# Designing a minibinder against histidyl-tRNA synthetase

The target was histidyl-tRNA synthetase from Bacilli, possibly a single domain of it.

Target sequence: MLALEEEGIELDIEENLDLFIVTMGDQADRYAVKLLNHLRHNGIKADKDYLQRKIKGQMKQADRLGAKFTIVIGDQELENNKIDVKNMTTGESETIELDALVEYFKK

Starting binder sequence: SRERVRREVEELIRKARNSGPDEAQRYYWHAFVKLADELGNWREALEFYLENDPADAVEKFLRLLN

Computed backbone of the complex, before any changes:
């Protein structure tokens, strides 16, 4: 029980993240800063990597932070205005438009 | 089908090997997602993928389809 409480304390600090934004490339990284601010203004607990890690490193951070969902944004996603929202527990994904992210989390 | 997933993953691996490091990571992630979906063990697969080299993890999961 004490070990679970200690683990729970660490998890509680990071555990309620709704979305982690994974990026590939400088353009996507700059876009993600604006997207993050927009999501947070709409009450969505979002975060992103600030150390320009590779996808694996970013996914490791997302999993460590207990993110419920992830998206991956690169040049293709920006050009097509589409992303896959991945459920980190089940692995299920849904393709949506980038503009629909706030709506996705409000339903 | 298992054969279709195998062919798709093999193509993604080929693309990764012929790409620069940044593009390769997208191909390996895509291959991993397809393999994890087919194997039906998302959390266990993800944990393994995150603790190992992406190419090695994908090749291991590909062998599990056989």
């Amino acid at each position: 029980m004490l070990a679970l409480e200690e683990e729970g304390i660490e998890l509680d600090i990071e555990e309620n993240l709704d979305l982690f934004i994974v990026t590939m490339g400088d353009q996507a990284d700059r876009y993600a800063v604006k997207l993050l601010n927009h999501l947070r203004h709409n009450g969505i607990k979002a975060d992103k990597d600030y150390l320009q890690r590779k996808i694996k490193g970013q996914m490791k951070q997302a999993d460590r932070l207990g993110a419920k969902f992830t998206i991956v944004i690169g040049d293709q996603e920006l050009e097509n205005n589409k992303i896959d929202v991945k459920n980190m527990t089940t692995g299920e994904s849904e393709t949506i438009e980038l503009d629909a992210l706030v709506e996705y989390f409000k339903k | 089908s298992r054969e279709r997933v195998r062919r798709e993953v093999e193509e993604l691996i080929r693309k990764a090997r012929n790409s620069g490091p940044d593009e390769a990571q997208r191909y390996y992630w895509h291959a991993f997602v397809k393999l994890a979906d087919e194997l039906g063990n998302w959390r266990e697969a993800l944990e393994f993928y995150l603790e190992n080299d992406p190419a090695d993890a994908v090749e291991k999961f590909l062998r599990l389809l056989n």

All structures and binding effects described here were computed, and none was measured.

## Around the target's Lys56 and Met88

The first mutant was E51G/P54A. Binder Glu51, in helix 3, grazed target Lys60, while Pro54, in helix 4, rested against target Lys56. Under E51G/P54A, predicted affinity fell sharply, and the starting design was retained. No reliable bound structure emerged. Glycine and the loss of proline both loosen a backbone, so the pair may have unsettled the turn between these helices.

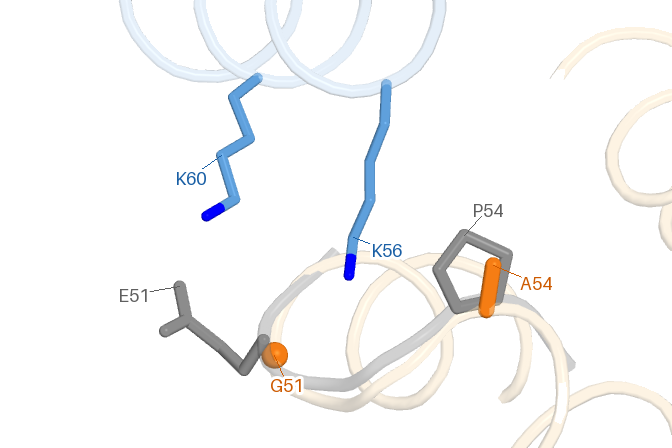
E51G/P54A near target Lys56 and Lys60, with old side chains in gray, new ones in orange and target residues in blue. These views use one predicted model apiece and draw its polar contacts as dashes; the text follows the consensus of the predictions, so the two can differ.

In Q25E/L46F, the original Gln25 of binder helix 2 packed against target Lys54 and Ile55 and hydrogen-bonded to the Ile55 backbone. Leu46, in helix 3, only brushed target Asp63 and Met88. Predicted binding improved, and this mutant became the best design so far. Glu25 added a hydrogen bond to the target's Lys56 backbone, Phe46 packed against Met59, Asp63 and Met88, and binder Tyr49 now lay against Lys56. The larger ring plausibly filled space between the two methionines, although either mutation could have supplied the gain.

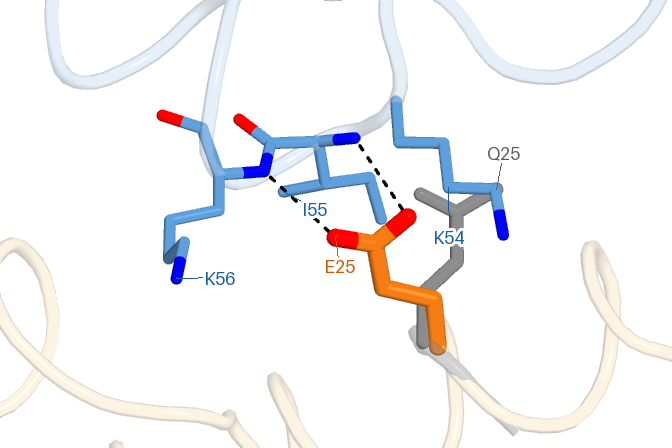
Q25E beside target Lys54, Ile55 and Lys56.

Next came W42F/P54S. Binder Trp42, in helix 3, covered target Lys86, Met88, Thr90 and Gly91 and hydrogen-bonded to the Met88 backbone, while Pro54 leaned on target Lys56. The outcome was a predicted gain in binding, and both mutations were carried forward. Phe42 kept all four packing partners without the hydrogen bond, suggesting that the ring mattered more. Ser54 and the backbone of binder Tyr49 each formed a hydrogen bond to Lys56, while binder Glu25 lost its packing on Lys54 and its bond to Lys56. The new polar contacts may have outweighed these losses.

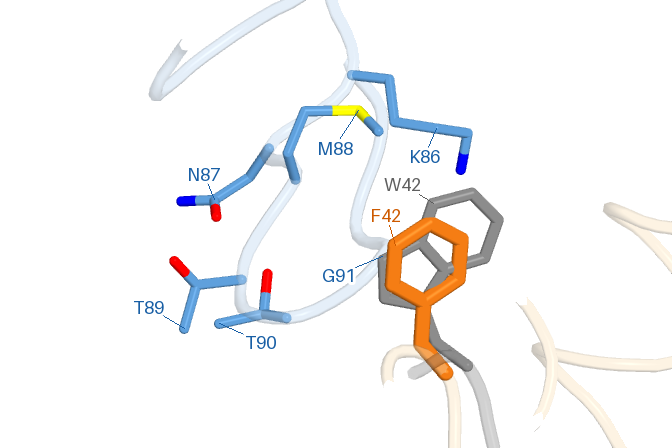
W42F against the target segment from Lys86 to Gly91.

F32A/S54A changed binder Phe32, a helix 2 residue with no persistent target contact, and Ser54, which hydrogen-bonded to target Lys56. Under this pair, predicted affinity dropped steeply, and the mutant was discarded. The complex could not be modelled with confidence. Alanine cannot make the serine's side-chain hydrogen bond, and removing the Phe32 ring may also have weakened the binder's own fold.

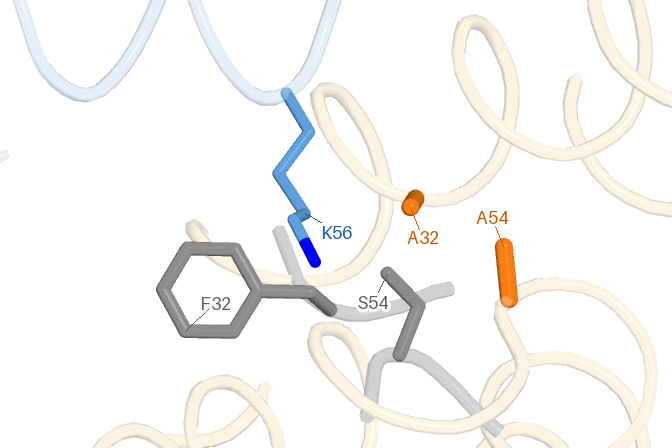
F32A/S54A, shown with target Lys56.

## Helix 3 and the target's Met88 region

In the best design so far, binder Asp22 of helix 2 formed a salt bridge with target Lys54, and Phe46 packed against target Met59, Asp63 and Met88. D22E/F46Y altered both. Predicted binding went strongly downward, so neither mutation was kept. Glu22 made only glancing contact with Lys54, and Tyr46 traded packing on Met59 for a hydrogen bond to its backbone. A hydroxyl may be costly between two methionines, though the salt bridge disappeared at the same time.

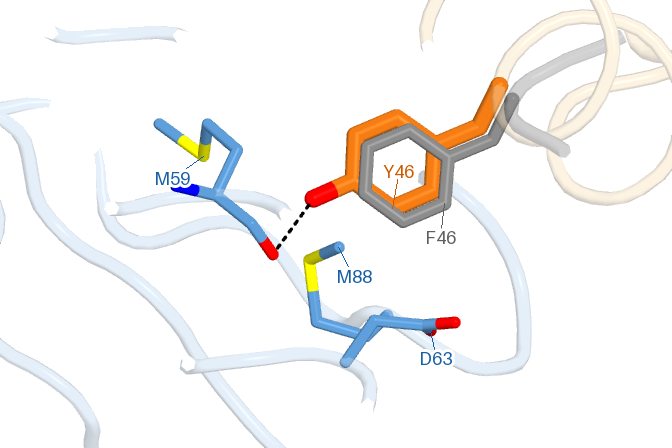
F46Y among target Met59, Asp63 and Met88.

F42L/F46M replaced two binder rings: Phe42, on target Lys86, Met88, Thr90 and Gly91, and Phe46, on Met59, Asp63 and Met88. The outcome was a large predicted loss of binding, and both phenylalanines stayed. Leu42 packed only against Met88 and Thr89, and Met46 scarcely reached the target. Binder helix 2 gained some contacts, but Asp22 lost its salt bridge, Trp29 left target Ile55, and Arg43 lost its hydrogen bond to the Met88 backbone. Hydrophobicity alone seemed insufficient to replace the broad, rigid rings.

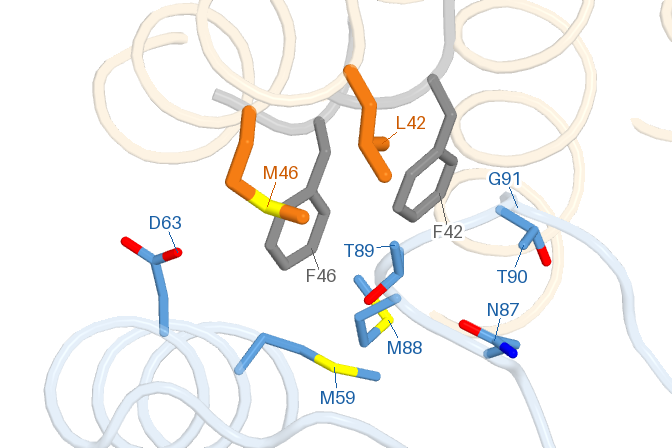
F42L/F46M with target Met59, Asp63 and Asn87 through Gly91.

F42A/D53Y again changed Phe42, the binder's cover for the target's Met88 region, together with loop residue Asp53, which lightly touched target Lys56. Under these mutations, computed affinity fell a long way, and the pair was dropped. No dependable binding mode was found. A methyl group would leave most of the ring's footprint bare, and Tyr53 may have added its own penalty.

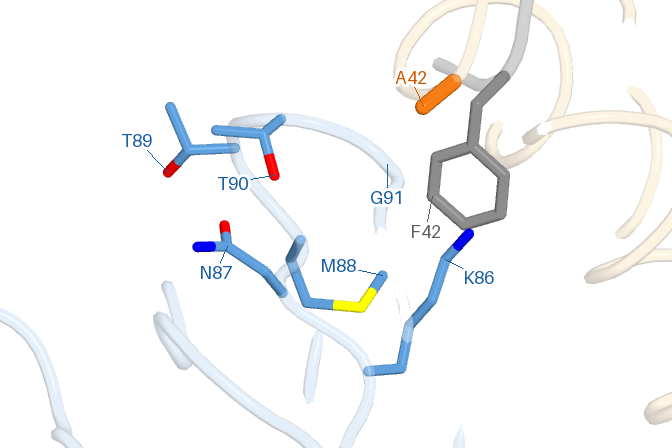
F42A facing target Lys86 through Gly91.

## The target helix from Ile55 to Asp63

R26M/L50V changed binder Arg26 in helix 2, which packed against target Met24, and Leu50 in helix 3, which contacted target Met59, Lys60 and Asp63. Predicted binding declined, leaving the best design so far unchanged. Met26 reached Ile55 and Val72 as well as Met24, and binder Glu51 gained a salt bridge to Lys60. However, Val50 retained only Lys60, and binder Trp29 lost Ile55. Valine is shorter than leucine and less suited to helices, which may have cancelled any benefit at position 26.

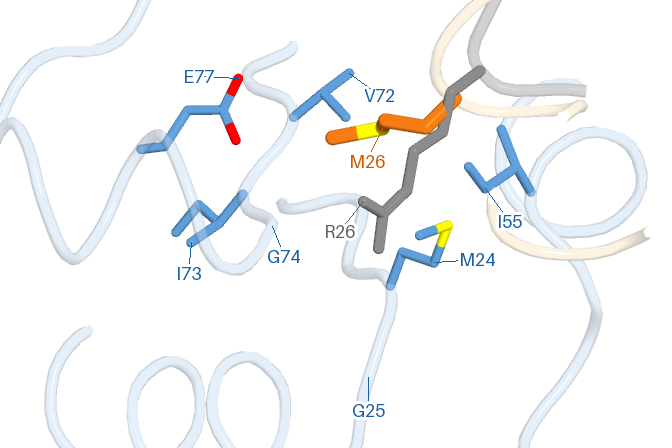
R26M near target Met24, Ile55, Val72 and Glu77.

F42K/L50A exchanged binder Phe42, on the target's Met88 region, and Leu50, on target Met59, Lys60 and Asp63. The outcome was a severe predicted loss of binding, and the mutant was set aside. Its position on the target was uncertain. Two hydrophobic contacts were probably compromised at once, with Lys42 also bringing positive charge near target Lys86.

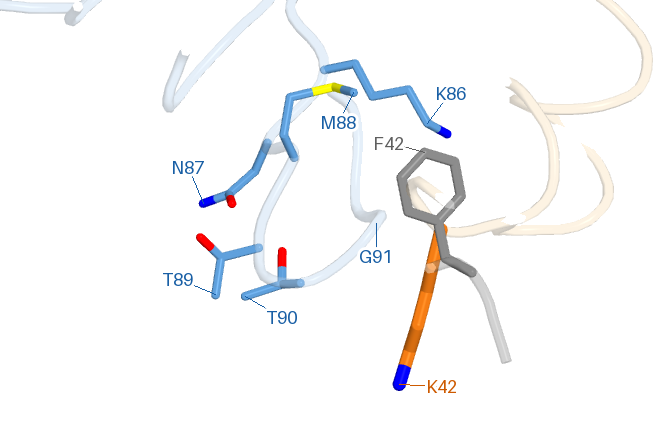
F42K beside target Lys86 through Gly91.

D22A/L50D changed binder Asp22, the salt-bridge partner of target Lys54, and Leu50, which lay across target Met59, Lys60 and Asp63. Under D22A/L50D, predicted affinity decreased greatly, and neither mutation was adopted. There was no trustworthy model of the complex. Although Lys60 might seem to invite an acid, Asp50 would also face nonpolar Met59 and negatively charged Asp63. The effect of Ala22 could not be separated from this.

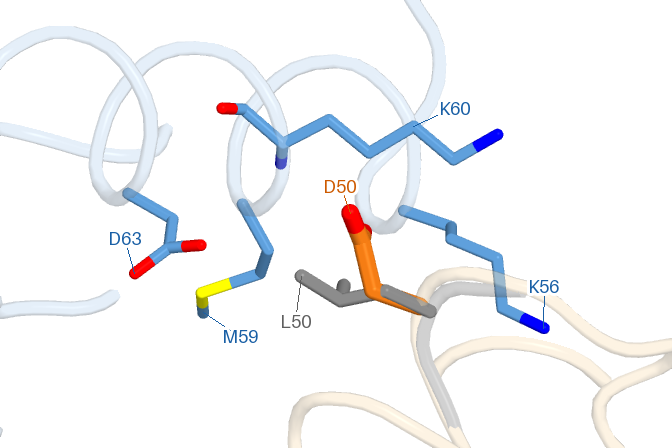
L50D laid onto the earlier design's pose, with target Lys56, Met59, Lys60 and Asp63.

The following mutant was R43D/S54Y. Binder Arg43, in helix 3, formed a salt bridge with target Asp63, hydrogen-bonded to the Met88 backbone and packed against Thr89. Ser54 bonded to target Lys56. Predicted binding weakened drastically, so both original residues remained. The mutant had no well-defined bound arrangement. Asp43 would turn attraction to Asp63 into repulsion, and Tyr54 may have been too bulky to reproduce the serine's bond.

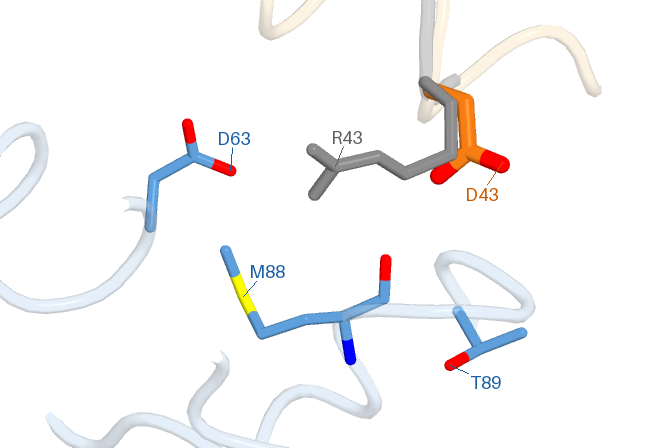
R43D with target Asp63, Met88 and Thr89.

Y49E/N52D concerned binder Tyr49 in helix 3 and Asn52 in the following loop. Both hydrogen-bonded to target Lys56 through their backbones, and Tyr49 also packed against it. The outcome was a large fall in predicted binding, and the pair was rejected. No convincing complex was obtained. The lysine apparently needed ring packing and a well-placed backbone more than additional negative charge, especially with binder Glu51 and Asp53 already nearby.

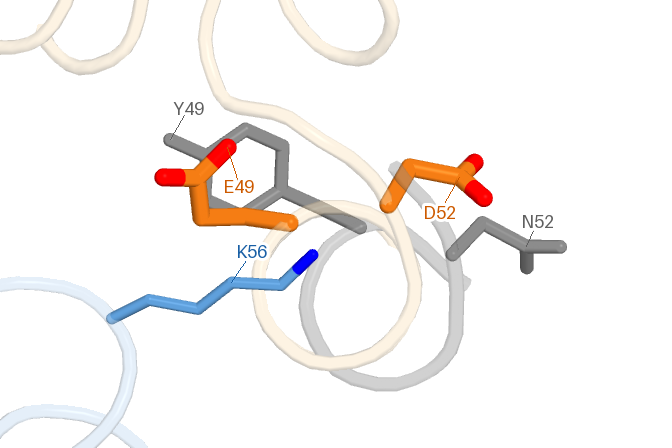
Y49E/N52D around target Lys56.

## Helix 2 and the target's Met24

R26Y was a single mutation of binder Arg26, which at this stage packed only against target Met24. Under R26Y, predicted affinity rose, and the mutant became the best design so far. Tyr26 packed against target Met24, Ile55, Val72 and Glu77 and hydrogen-bonded to Glu77. Binder Glu23 also gained contact with Met24, while Trp29 lost Ile55. This gain belonged to one mutation, probably because tyrosine offered both a ring for the nonpolar patch and a hydroxyl for the acid at its edge.

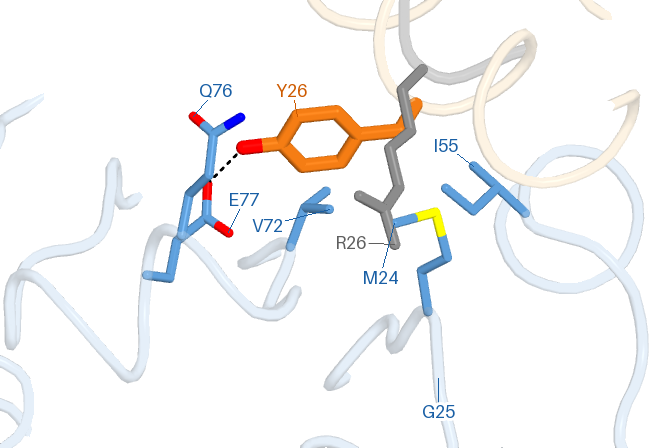
R26Y among target Met24, Ile55, Val72 and Glu77.

D22E/Y27H changed binder Asp22, paired with target Lys54, and Tyr27, which just reached target Gln76. Predicted binding stayed about level, and the mutations were not carried forward. Glu22 gave up the salt bridge but packed against target Met24 and hydrogen-bonded to the Gly25 backbone. His27 made no lasting contact. This tolerance of Glu22 suggested that Tyr46 caused the earlier D22E/F46Y loss, although the surrounding designs differed.

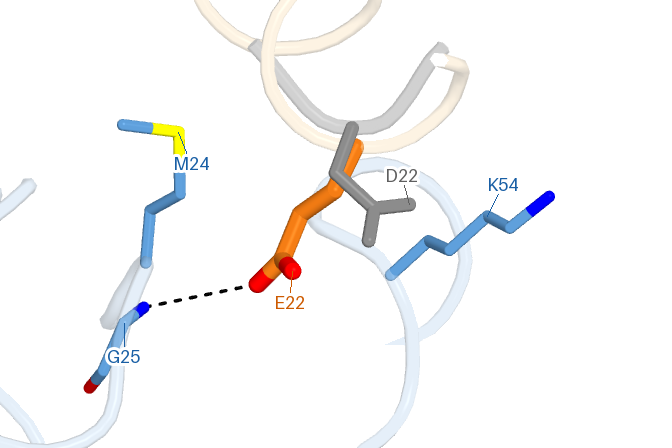
D22E with target Met24, Gly25 and Lys54.

D22S/Y26W replaced the same bridging Asp22 and binder Tyr26, which contacted target Met24, Ile55, Val72 and Glu77. The outcome was a predicted loss of binding, and the best design so far stood. Ser22 only skimmed Met24, and binder Glu23 lost contact with it. Trp26 kept the hydrogen bond to Glu77 but exchanged Val72 for Gln76. The larger ring may have fitted the nonpolar patch less well, or the uncompensated loss of the salt bridge may have been responsible.

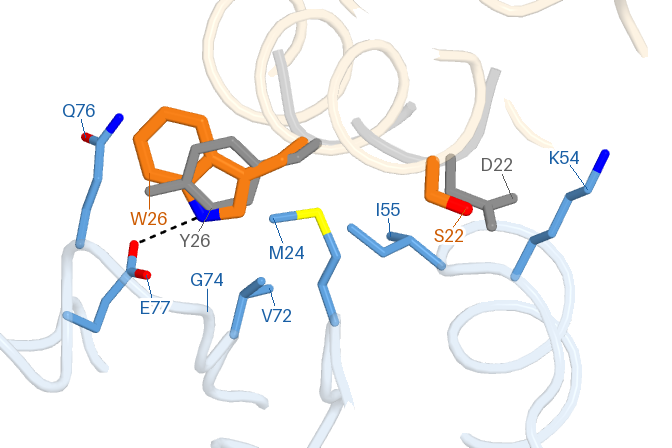
D22S/Y26W near target Met24, Lys54, Ile55, Val72, Gln76 and Glu77.

## Beside the target's Lys56 and Gly91

In D37N/Y49W, the original Asp37 of binder helix 2 grazed target Gly91, and Tyr49 held target Lys56 by packing and a backbone hydrogen bond. Under this pair, predicted affinity hardly moved, and neither mutation was taken up. Asn37 lightly touched target Lys86 and Gly91. Trp49 preserved both interactions with Lys56 and also reached Met59. Either ring seemed acceptable here, with no evident reward for the extra contact.

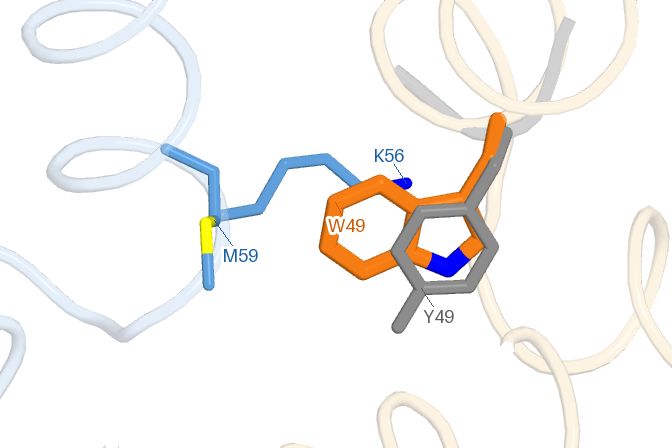
Y49W against target Lys56 and Met59.

D37Q/F42M changed binder Asp37, at the fringe of target Gly91, and Phe42, over Lys86, Met88, Thr90 and Gly91. Predicted binding turned sharply downward, and the mutant was not kept. Gln37 packed against target Gly91 and Glu92, and Met42 covered Met88 through Gly91 but missed Lys86. Binder Arg43 lost its Met88 hydrogen bond and Thr89 contact, and Glu23 left target Met24. As with Leu42, a nonaromatic side chain may have failed to keep neighboring Arg43 seated.

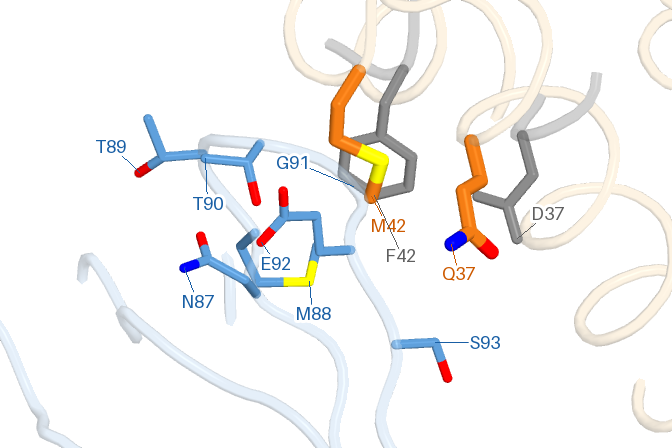
D37Q/F42M along target Asn87 through Ser93.

## What the target wants from a binder

The best design overall carried Q25E/R26Y/W42F/L46F/P54S. It had a confidently modelled interface and was predicted to bind far better than the starting design.

Final binder sequence: SRERVRREVEELIRKARNSGPDEAEYYYWHAFVKLADELGNFREAFEFYLENDSADAVEKFLRLLN

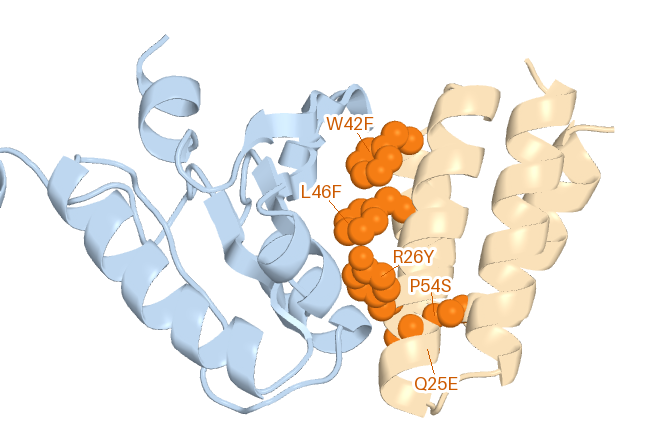
The final complex, with the target in pale blue, the binder in pale orange and side chains that differ from the start as orange spheres.

The predictions favored aromatic residues over the target's nonpolar patches. Binder position 26 was best served by tyrosine, covering target Met24, Ile55 and Val72 while bonding to Glu77. Position 42 suited phenylalanine or tryptophan over the Met88 region, and position 46 suited phenylalanine between Met59 and Met88. Leu50 completed the packing on Met59, Lys60 and Asp63. Binder Trp29 and Val33 both contacted target Lys86 but were never varied.

Among polar contacts, the predictions favored binder Arg43 opposite target Asp63. Target Lys56 was held by a ring at binder position 49, the backbones of residues 49 and 52, and a small hydroxyl-bearing residue at 54. Position 22 accommodated either acid in the final background.

The predictions argued against nonaromatic residues at binder position 42, methionine or tyrosine at 46, shorter side chains at 50, alanine or tyrosine at 54, and new acids at 43, 49, 50 or 52. Since all of these came from paired mutations, the evidence was strongest where losses recurred with different partners, notably at positions 42 and 50.